Tracing substitutions in a nanobody against a helix-turn-helix regulator

The target was a helix-turn-helix transcriptional regulator from Eubacteriales: MDELQPFITLEKTVHIFRLLAENMNYFPDYDKDTEDTLALTTMIGYVQKNYPHKIMLKDISSSGNCCKTKCTSLFQKYLNTSPMVYLNRYRLEKSVFLLQNTTMSVTEIAYTCGFSNSSYFCELFHKYYNTTPGKFRSSNR

The starting nanobody, numbered sequentially along its chain, was: QVQLVESGGGLVQPGRSLRLSCAASGYLFRLFTPAWYRQAPGKQRELVASITVLGETEYADSVKGRFTISRDNGKNTVYLQMNSLKPEDTAVYYCNVIFLGYWGQGTQVTVSS

Backbone model:
């Protein structure tokens, strides 16, 4: 018995560490997710501040200190969308505010929100709101 | 999936205050851009207030100076403090996050003497 005591003690010690490791594995990797979601929050904030201006994917990714591939994967993983789709949908939300609160033309609103093409703005608006910008404004008045 | 539950509506007299709450469940609320909308009977839903991930706010002209939007990322909650309520504020109020398209059931606010 005494000759085996060190081995019994080692076995119990390993068992304790295994139990601790198993319970630690119940928690997701919060450190990685936190770093990634902080970078993503920064990139979202960049879009929300700069949306009226020309924005390239490179600009968004650089704001989060990550490459284009990492930027795209973070938007897909957490928001189920691409960075450029996110940008244009944000612009659409801002256009709804202008449609409801101003007399600006549809073309003026498109360019003010950062769209380079008013026809694309109208197509995208119809995709997400199931009406045209002009009809949307008319039904509120 | 993000789920949104509005609460805090009710019947109040003109000039009084209400505070609406929107509890978000699901993934990482701080990544979303919540907004309050309202819809009066027979009218389209309109934006009332929004708050960005960096805390910048925007208000419809009809509520500016009377309503305040705020967010608590620790509680996954967004609030709308509505002061100096008017009969024209009568509507169902909805909480939503930009572009995810999820709508709650809304909370009725009725301002009447």
């Amino acid at each position: 018995m005494d000759e085996l005591q060190p081995f019994i003690t080692l076995e119990k010690t390993v068992h304790i560490f295994r139990l601790l490791a198993e319970n630690m594995n119940y928690f997701p990797d919060y450190d990685k997710d936190t770093e990634d979601t902080l970078a993503l929050t920064t990139m979202i904030g960049y879009v929300q501040k700069n949306y009226p201006h020309k924005i390239m994917l490179k600009d968004i990714s650089s704001s989060g200190n990550c490459c284009k591939t990492k930027c795209t994967s973070l938007f897909q993983k957490y928001l189920n969308t691409s960075p450029m789709v996110y940008l244009n949908r944000y612009r659409l939300e801002k256009s709804v505010f202008l449609l409801q609160n101003t007399t600006m033309s549809v073309t003026e609103i498109a360019y003010t929100c950062g769209f380079s093409n008013s026809s694309y703005f109208c197509e995208l608006f119809h995709k997400y709101y199931n009406t045209t910008p002009g009809k949307f404004r008319s039904s509120n008045r | 999936q993000v789920q949104l539950v509005e609460s805090g509506g009710g019947l109040v007299q003109p000039g009084r205050s209400l505070r609406l709450s929107c509890a978000a469940s699901g993934y990482l609320f701080r990544l979303f851009t919540p907004a309050w909308y309202r819809q009066a009977p027979g009218k389209q839903r309109e934006l009332v207030a929004s708050i960005t991930v960096l805390g910048e706010t925007e208000y419809a002209d009809s509520v500016k100076g009377r309503f305040t939007i705020s967010r608590d990322n620790g509680k996954n909650t967004v609030y709308l403090q509505m002061n100096s309520l008017k009969p024209e504020d009568t509507a169902v109020y909805y909480c939503n996050v930009i572009f995810l398209g999820y709508w709650g059931q809304g909370t009725q606010v009725t301002v009447s003497s």

All structures and binding effects described here were computed, and none was measured in a laboratory.

The first trial, F99Q in CDR3, was predicted to boost binding. Phe99 had rested against the target's Tyr86 and Arg89. Gln99 kept the Tyr86 contact and added a backbone hydrogen bond with Arg89, suggesting that a flexible, polar residue suited this partly charged surface. The variant became the parent, the design on which further substitutions were made.

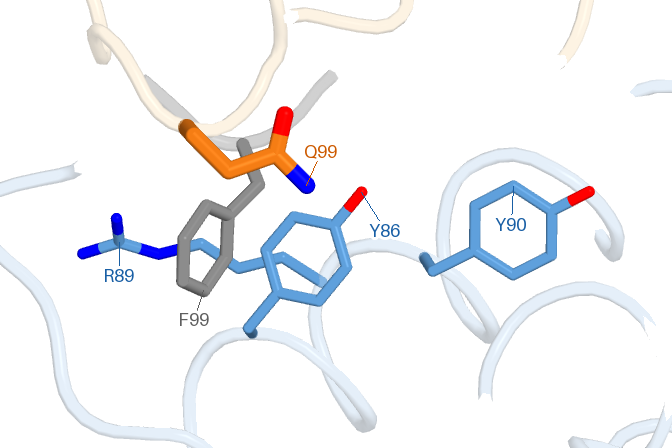
F99Q beside target Tyr86, Arg89 and Tyr90, with the old binder overlaid on the new pose, the old side chain gray, the new one orange and target residues blue. Here and below, any dashes link polar atoms that lie close in one sampled model; a bond that most other predictions lack is treated as absent in the text.

T52N, in CDR2, left predicted binding essentially unchanged. Like threonine, the small, neutral asparagine lay against the target's Gln48. It also hydrogen-bonded to Tyr90, but this brought no net benefit, and the parent stayed.

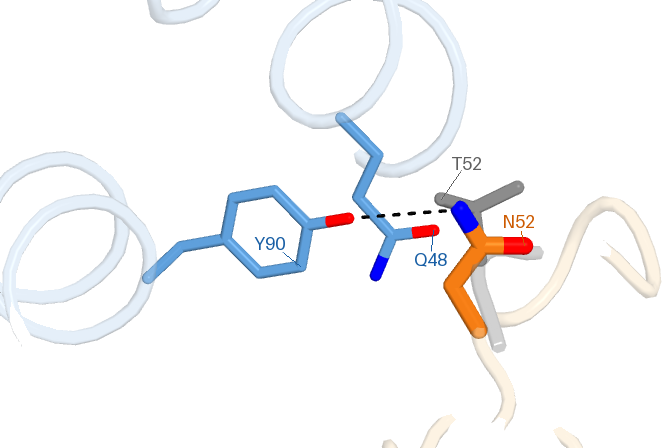
T52N with target Gln48 and Tyr90.

At the same position, T52E was predicted to diminish binding sharply. Glu52 formed a hydrogen bond with the target's Tyr90 and a salt bridge with Lys94, but gave up Gln48, while the binder's Arg30 lost its bond to target Thr37. Accommodating a longer, charged side chain may have cost more than its new bonds repaid.

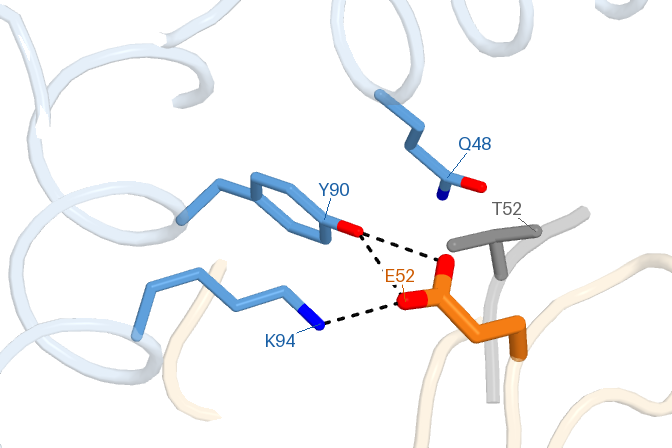
T52E with target Gln48, Tyr90 and Lys94.

The fourth trial combined L31M in CDR1 with I98M and G101K in CDR3, and was predicted to diminish binding greatly. Leu31 had nestled among the target's Leu40, Thr41, Ile44 and Tyr78. In a shifted pose, Met31 kept only Thr41 of these and reached Thr37 and Leu79. Met98 traded the target's Leu92, Tyr128 and Tyr129 for Tyr90, and Lys101 found no lasting partner. The loss could not be assigned to any one substitution.

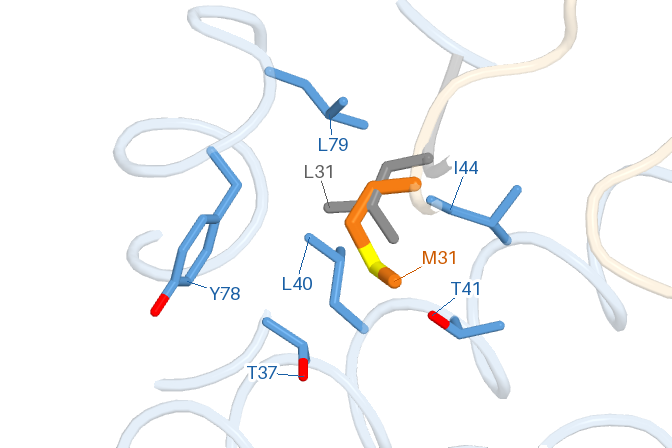
L31M with target Thr37, Leu40, Thr41, Ile44, Tyr78 and Leu79.

E58M, in CDR2, was predicted to diminish binding substantially. Glu58 had formed a salt bridge with the target's Lys94 while lying against Phe97. Methionine touched both residues but could not pair with the lysine's charge, so the acidic group was probably what mattered.

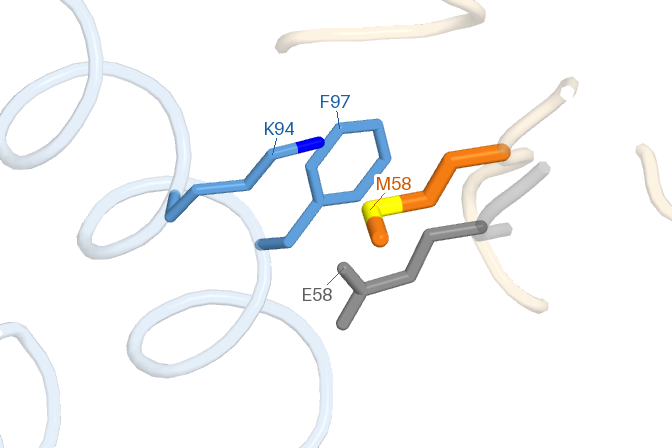
E58M with target Lys94 and Phe97.

With R30L in CDR1, the prediction was again for greatly diminished binding. Arg30 had hydrogen-bonded to the target's Thr37, which a leucine side chain cannot do. The variant could not be placed reliably on the target, so the missing bond was only a plausible explanation.

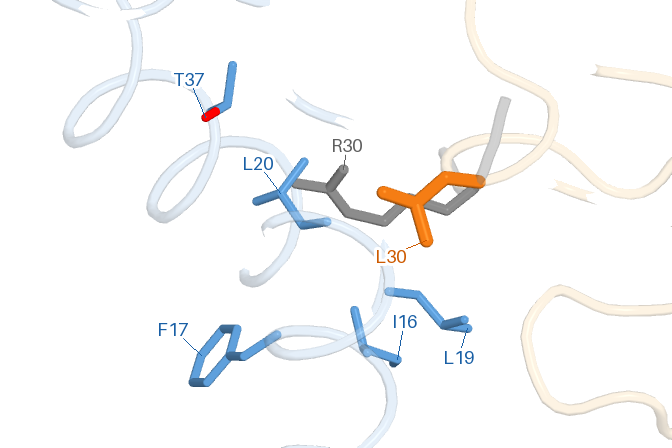
R30L with target Ile16, Phe17, Leu19, Leu20 and Thr37.

Next came L31N in CDR1 and Y59E in CDR2, together predicted to diminish binding severely. Leu31 had occupied the largely hydrophobic patch around the target's Leu40 and Ile44, whereas Tyr59 had only grazed Phe97 and Asn101. A polar asparagine seemed a poor match for that patch, but the model gave no dependable arrangement, and either substitution could have contributed.

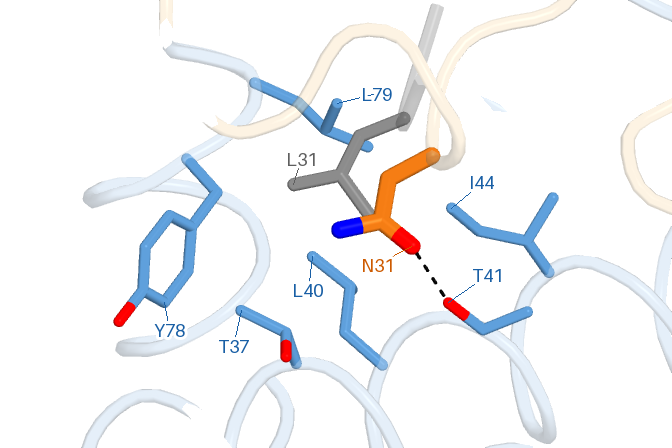
L31N with target Thr37, Leu40, Thr41, Ile44, Tyr78 and Leu79.

Y27E and T33S, both in CDR1, were predicted to boost binding. Glu27 gave up the tyrosine's contact with target Tyr78 and found no stable replacement. Ser33 hydrogen-bonded to the target's Gln48, which Thr33 had only brushed in the parent, perhaps because the smaller side chain positioned its hydroxyl more freely. Elsewhere, the binder's Asn96 and Trp103 gained hydrogen bonds to target Tyr128. Neither substitution was tested alone, and both passed into the new parent.

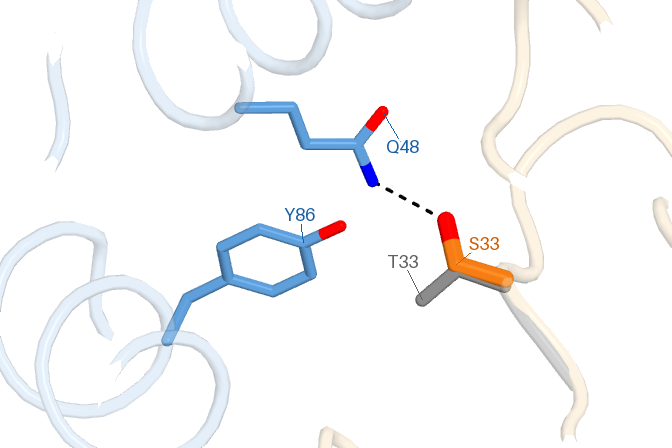
T33S with target Gln48 and Tyr86.

The ninth trial joined V53A in CDR2 to L100F and G101S in CDR3, and was predicted to diminish binding drastically. Val53 had contacted the target's Ile44 and made a backbone hydrogen bond with Gln48. Leu100 had touched Leu79, and Gly101 had made little contact. Shrinking one hydrophobic side chain while enlarging another may have spoiled the fit, though the variant's placement was too uncertain to tell.

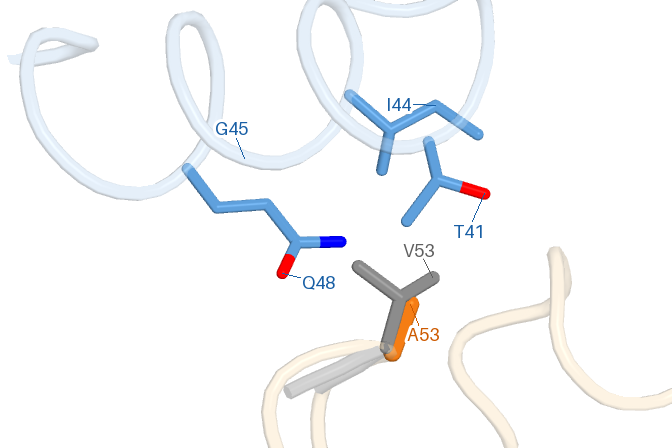
V53A with target Thr41, Ile44, Gly45 and Gln48.

Q99F, which restored the original CDR3 residue, was predicted to diminish binding. Phenylalanine again lay against the target's Tyr86 and Arg89, but the backbone hydrogen bond with Arg89 disappeared, as did the bond from the binder's Tyr37 to target Tyr129. Glutamine had now been favored in both directions, possibly because it let the loop and nearby framework settle better.

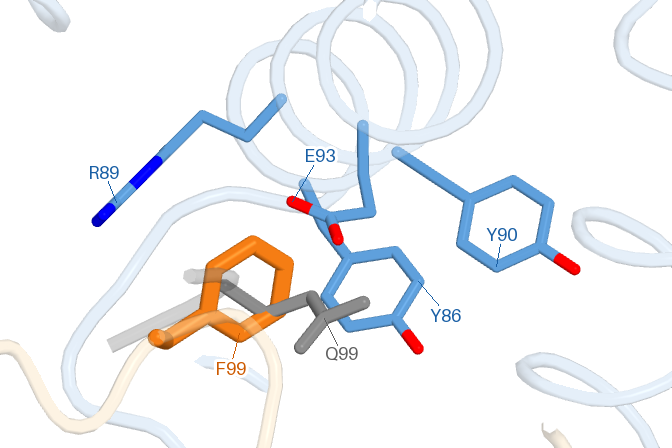
Q99F with target Tyr86, Arg89, Tyr90 and Glu93.

S50M, in CDR2, made no appreciable difference to predicted binding. Ser50 had touched the target's Phe97, and the longer methionine also reached Tyr90, Glu93 and Lys94. Lost contacts, between the binder's Ile98 and target Leu92 and between the binder's Trp103 and target Tyr128, may have offset the added coverage. The parent was retained.

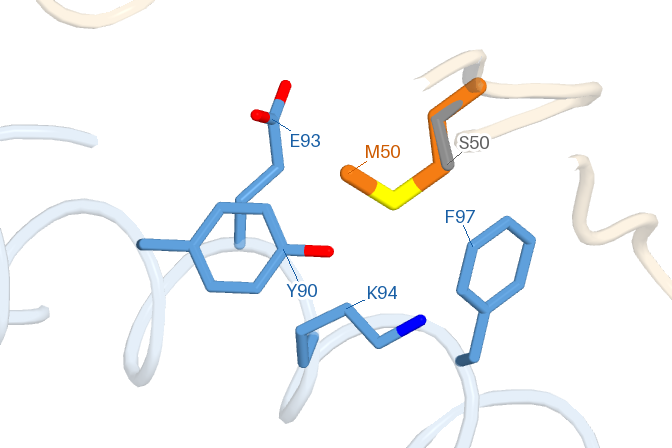
S50M with target Tyr90, Glu93, Lys94 and Phe97, with the old binder overlaid on the new pose.

Predicted binding also held steady with F32Y in CDR1 plus I98V and Y102F in CDR3. Tyr32 preserved the aromatic contact with the target's Leu79. The shorter Val98 kept Glu93 but let go of Leu92, Tyr128 and Tyr129, and Phe102 lost what had been only a faint contact with Tyr128. Those contacts appeared dispensable in this combination, which was not carried forward.

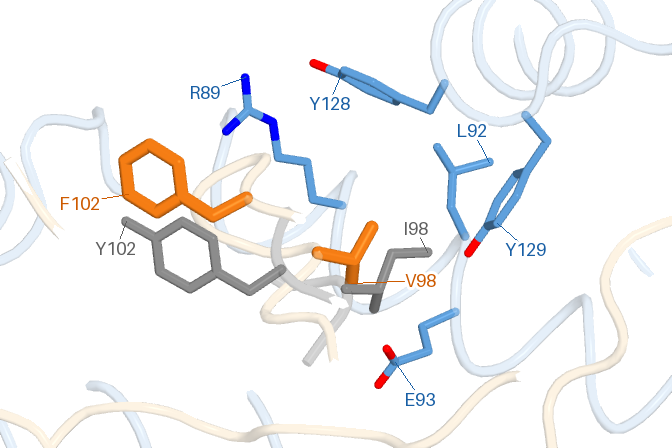
I98V and Y102F with target Arg89, Leu92, Glu93, Tyr128 and Tyr129.

In the thirteenth trial, F32Y came with I98G and G101D in CDR3, and the set was predicted to boost binding. Tyr32 again lay against the target's Leu79. Gly98 exchanged the isoleucine's side-chain contacts for a backbone hydrogen bond with Arg89, and Asp101 formed a salt bridge with that same arginine, which Gly101 had scarcely reached. The binder's Gln99 also gained a hydrogen bond to target Glu93. A more flexible loop bearing a complementary charge could explain the gain, though no substitution was isolated. All three entered the parent.

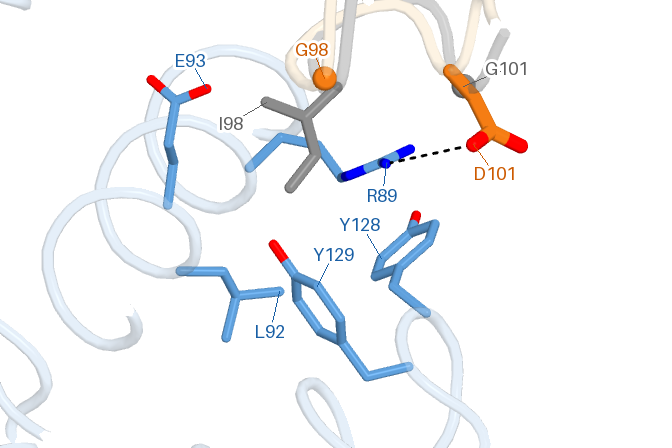
I98G and G101D with target Arg89, Leu92, Glu93, Tyr128 and Tyr129.

R30G and A35V in CDR1, together with E58V in CDR2, were predicted to diminish binding heavily. Gly30 lost the hydrogen bond to the target's Thr37, and Val58 kept Phe97 but lost the salt bridge with Lys94. Val35 made firmer contact with Glu93 than alanine had. The result agreed with the earlier single substitutions at positions 30 and 58, although the share of each change was unknown.

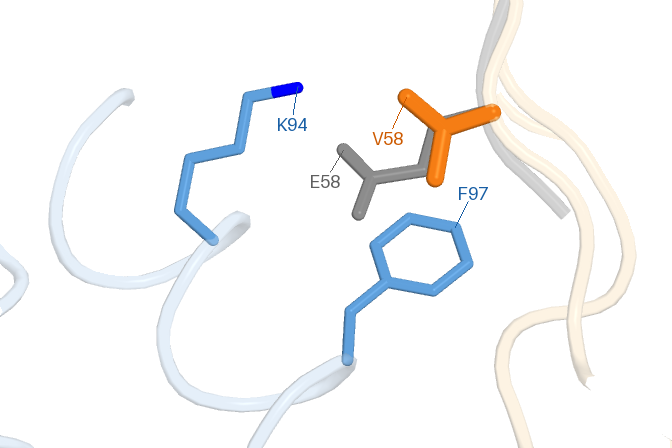
E58V with target Lys94 and Phe97.

L28M, in CDR1, was predicted to leave binding about where it was. Methionine leaned on the target's Tyr78 just as leucine had, suggesting that either hydrophobic side chain could serve. The parent kept Leu28.

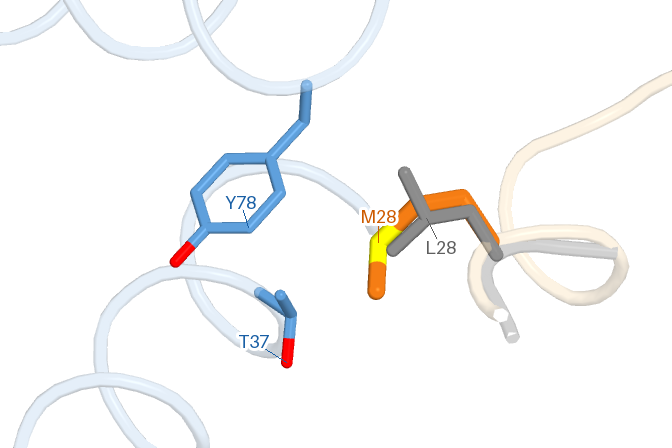
L28M with target Thr37 and Tyr78.

The combination of L31H and Y32H in CDR1 with G98D in CDR3 was predicted to diminish binding steeply. Leu31 and Tyr32 had covered the target's hydrophobic surface from Leu40 and Ile44 to Leu79, and Gly98 had bonded to Arg89 through its backbone. Histidines would make that CDR1 face more polar, and aspartate would restrict CDR3 and add a charge near target Glu93. With no trustworthy model of the complex, these remained conjectures.

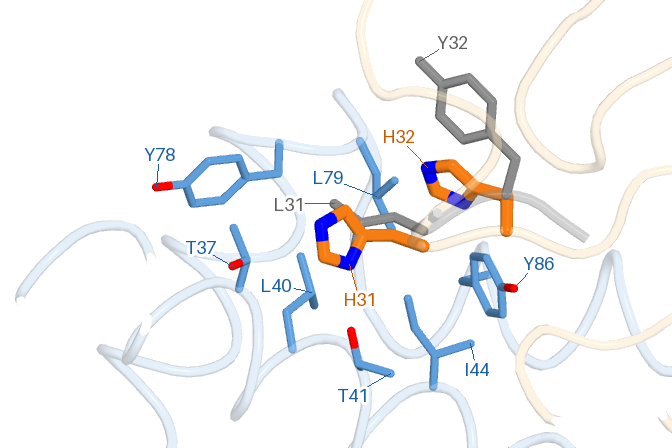
L31H and Y32H with target Leu40, Thr41, Ile44, Tyr78 and Leu79, with the variant overlaid on the parent's pose.

The best design overall came from the thirteenth trial and carried Y27E, F32Y, T33S, I98G, F99Q and G101D. Its interface was modelled with confidence, and it was predicted to bind far better than the starting nanobody.

Its sequence was: QVQLVESGGGLVQPGRSLRLSCAASGELFRLYSPAWYRQAPGKQRELVASITVLGETEYADSVKGRFTISRDNGKNTVYLQMNSLKPEDTAVYYCNVGQLDYWGQGTQVTVSS

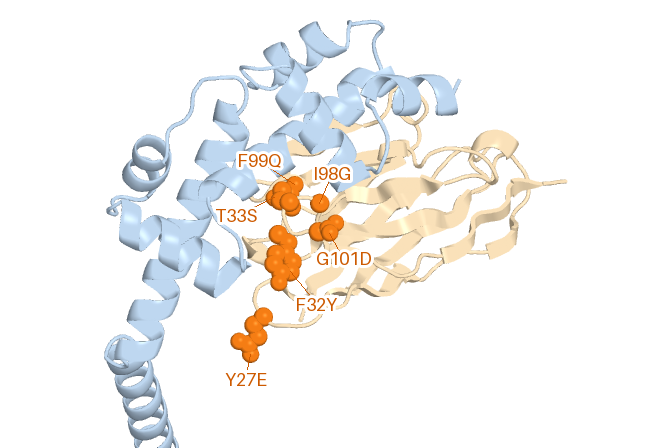
The final complex, with the target pale blue, the binder pale orange and the side chains that differ from the start as orange spheres.

On this target, the predictions favored hydrophobic coverage of the helical surface around Leu40, Ile44, Tyr78 and Leu79, supplied by the binder's Leu28, Leu31, Tyr32, Val53 and Leu100. They favored polar partners nearby: the binder's Arg30 for target Thr37, an acid at position 58 for Lys94, and a small, neutral residue at 52 beside Gln48. In CDR3 they preferred glutamine to phenylalanine at 99. Gly98 and Asp101 facing target Arg89, and Ser33 facing Gln48, were supported only as parts of combinations. The framework's Tyr37, Gln44, Arg45 and Leu47 completed the interface around target Phe97, Tyr129 and Asn140, but were never varied.

The predictions argued against removing Arg30 or Glu58, against glutamate at 52 and, less directly, against replacing Leu31, which was only ever changed alongside other residues. Extra contacts at 50 and 52 brought no predicted gain when the binder lost others elsewhere.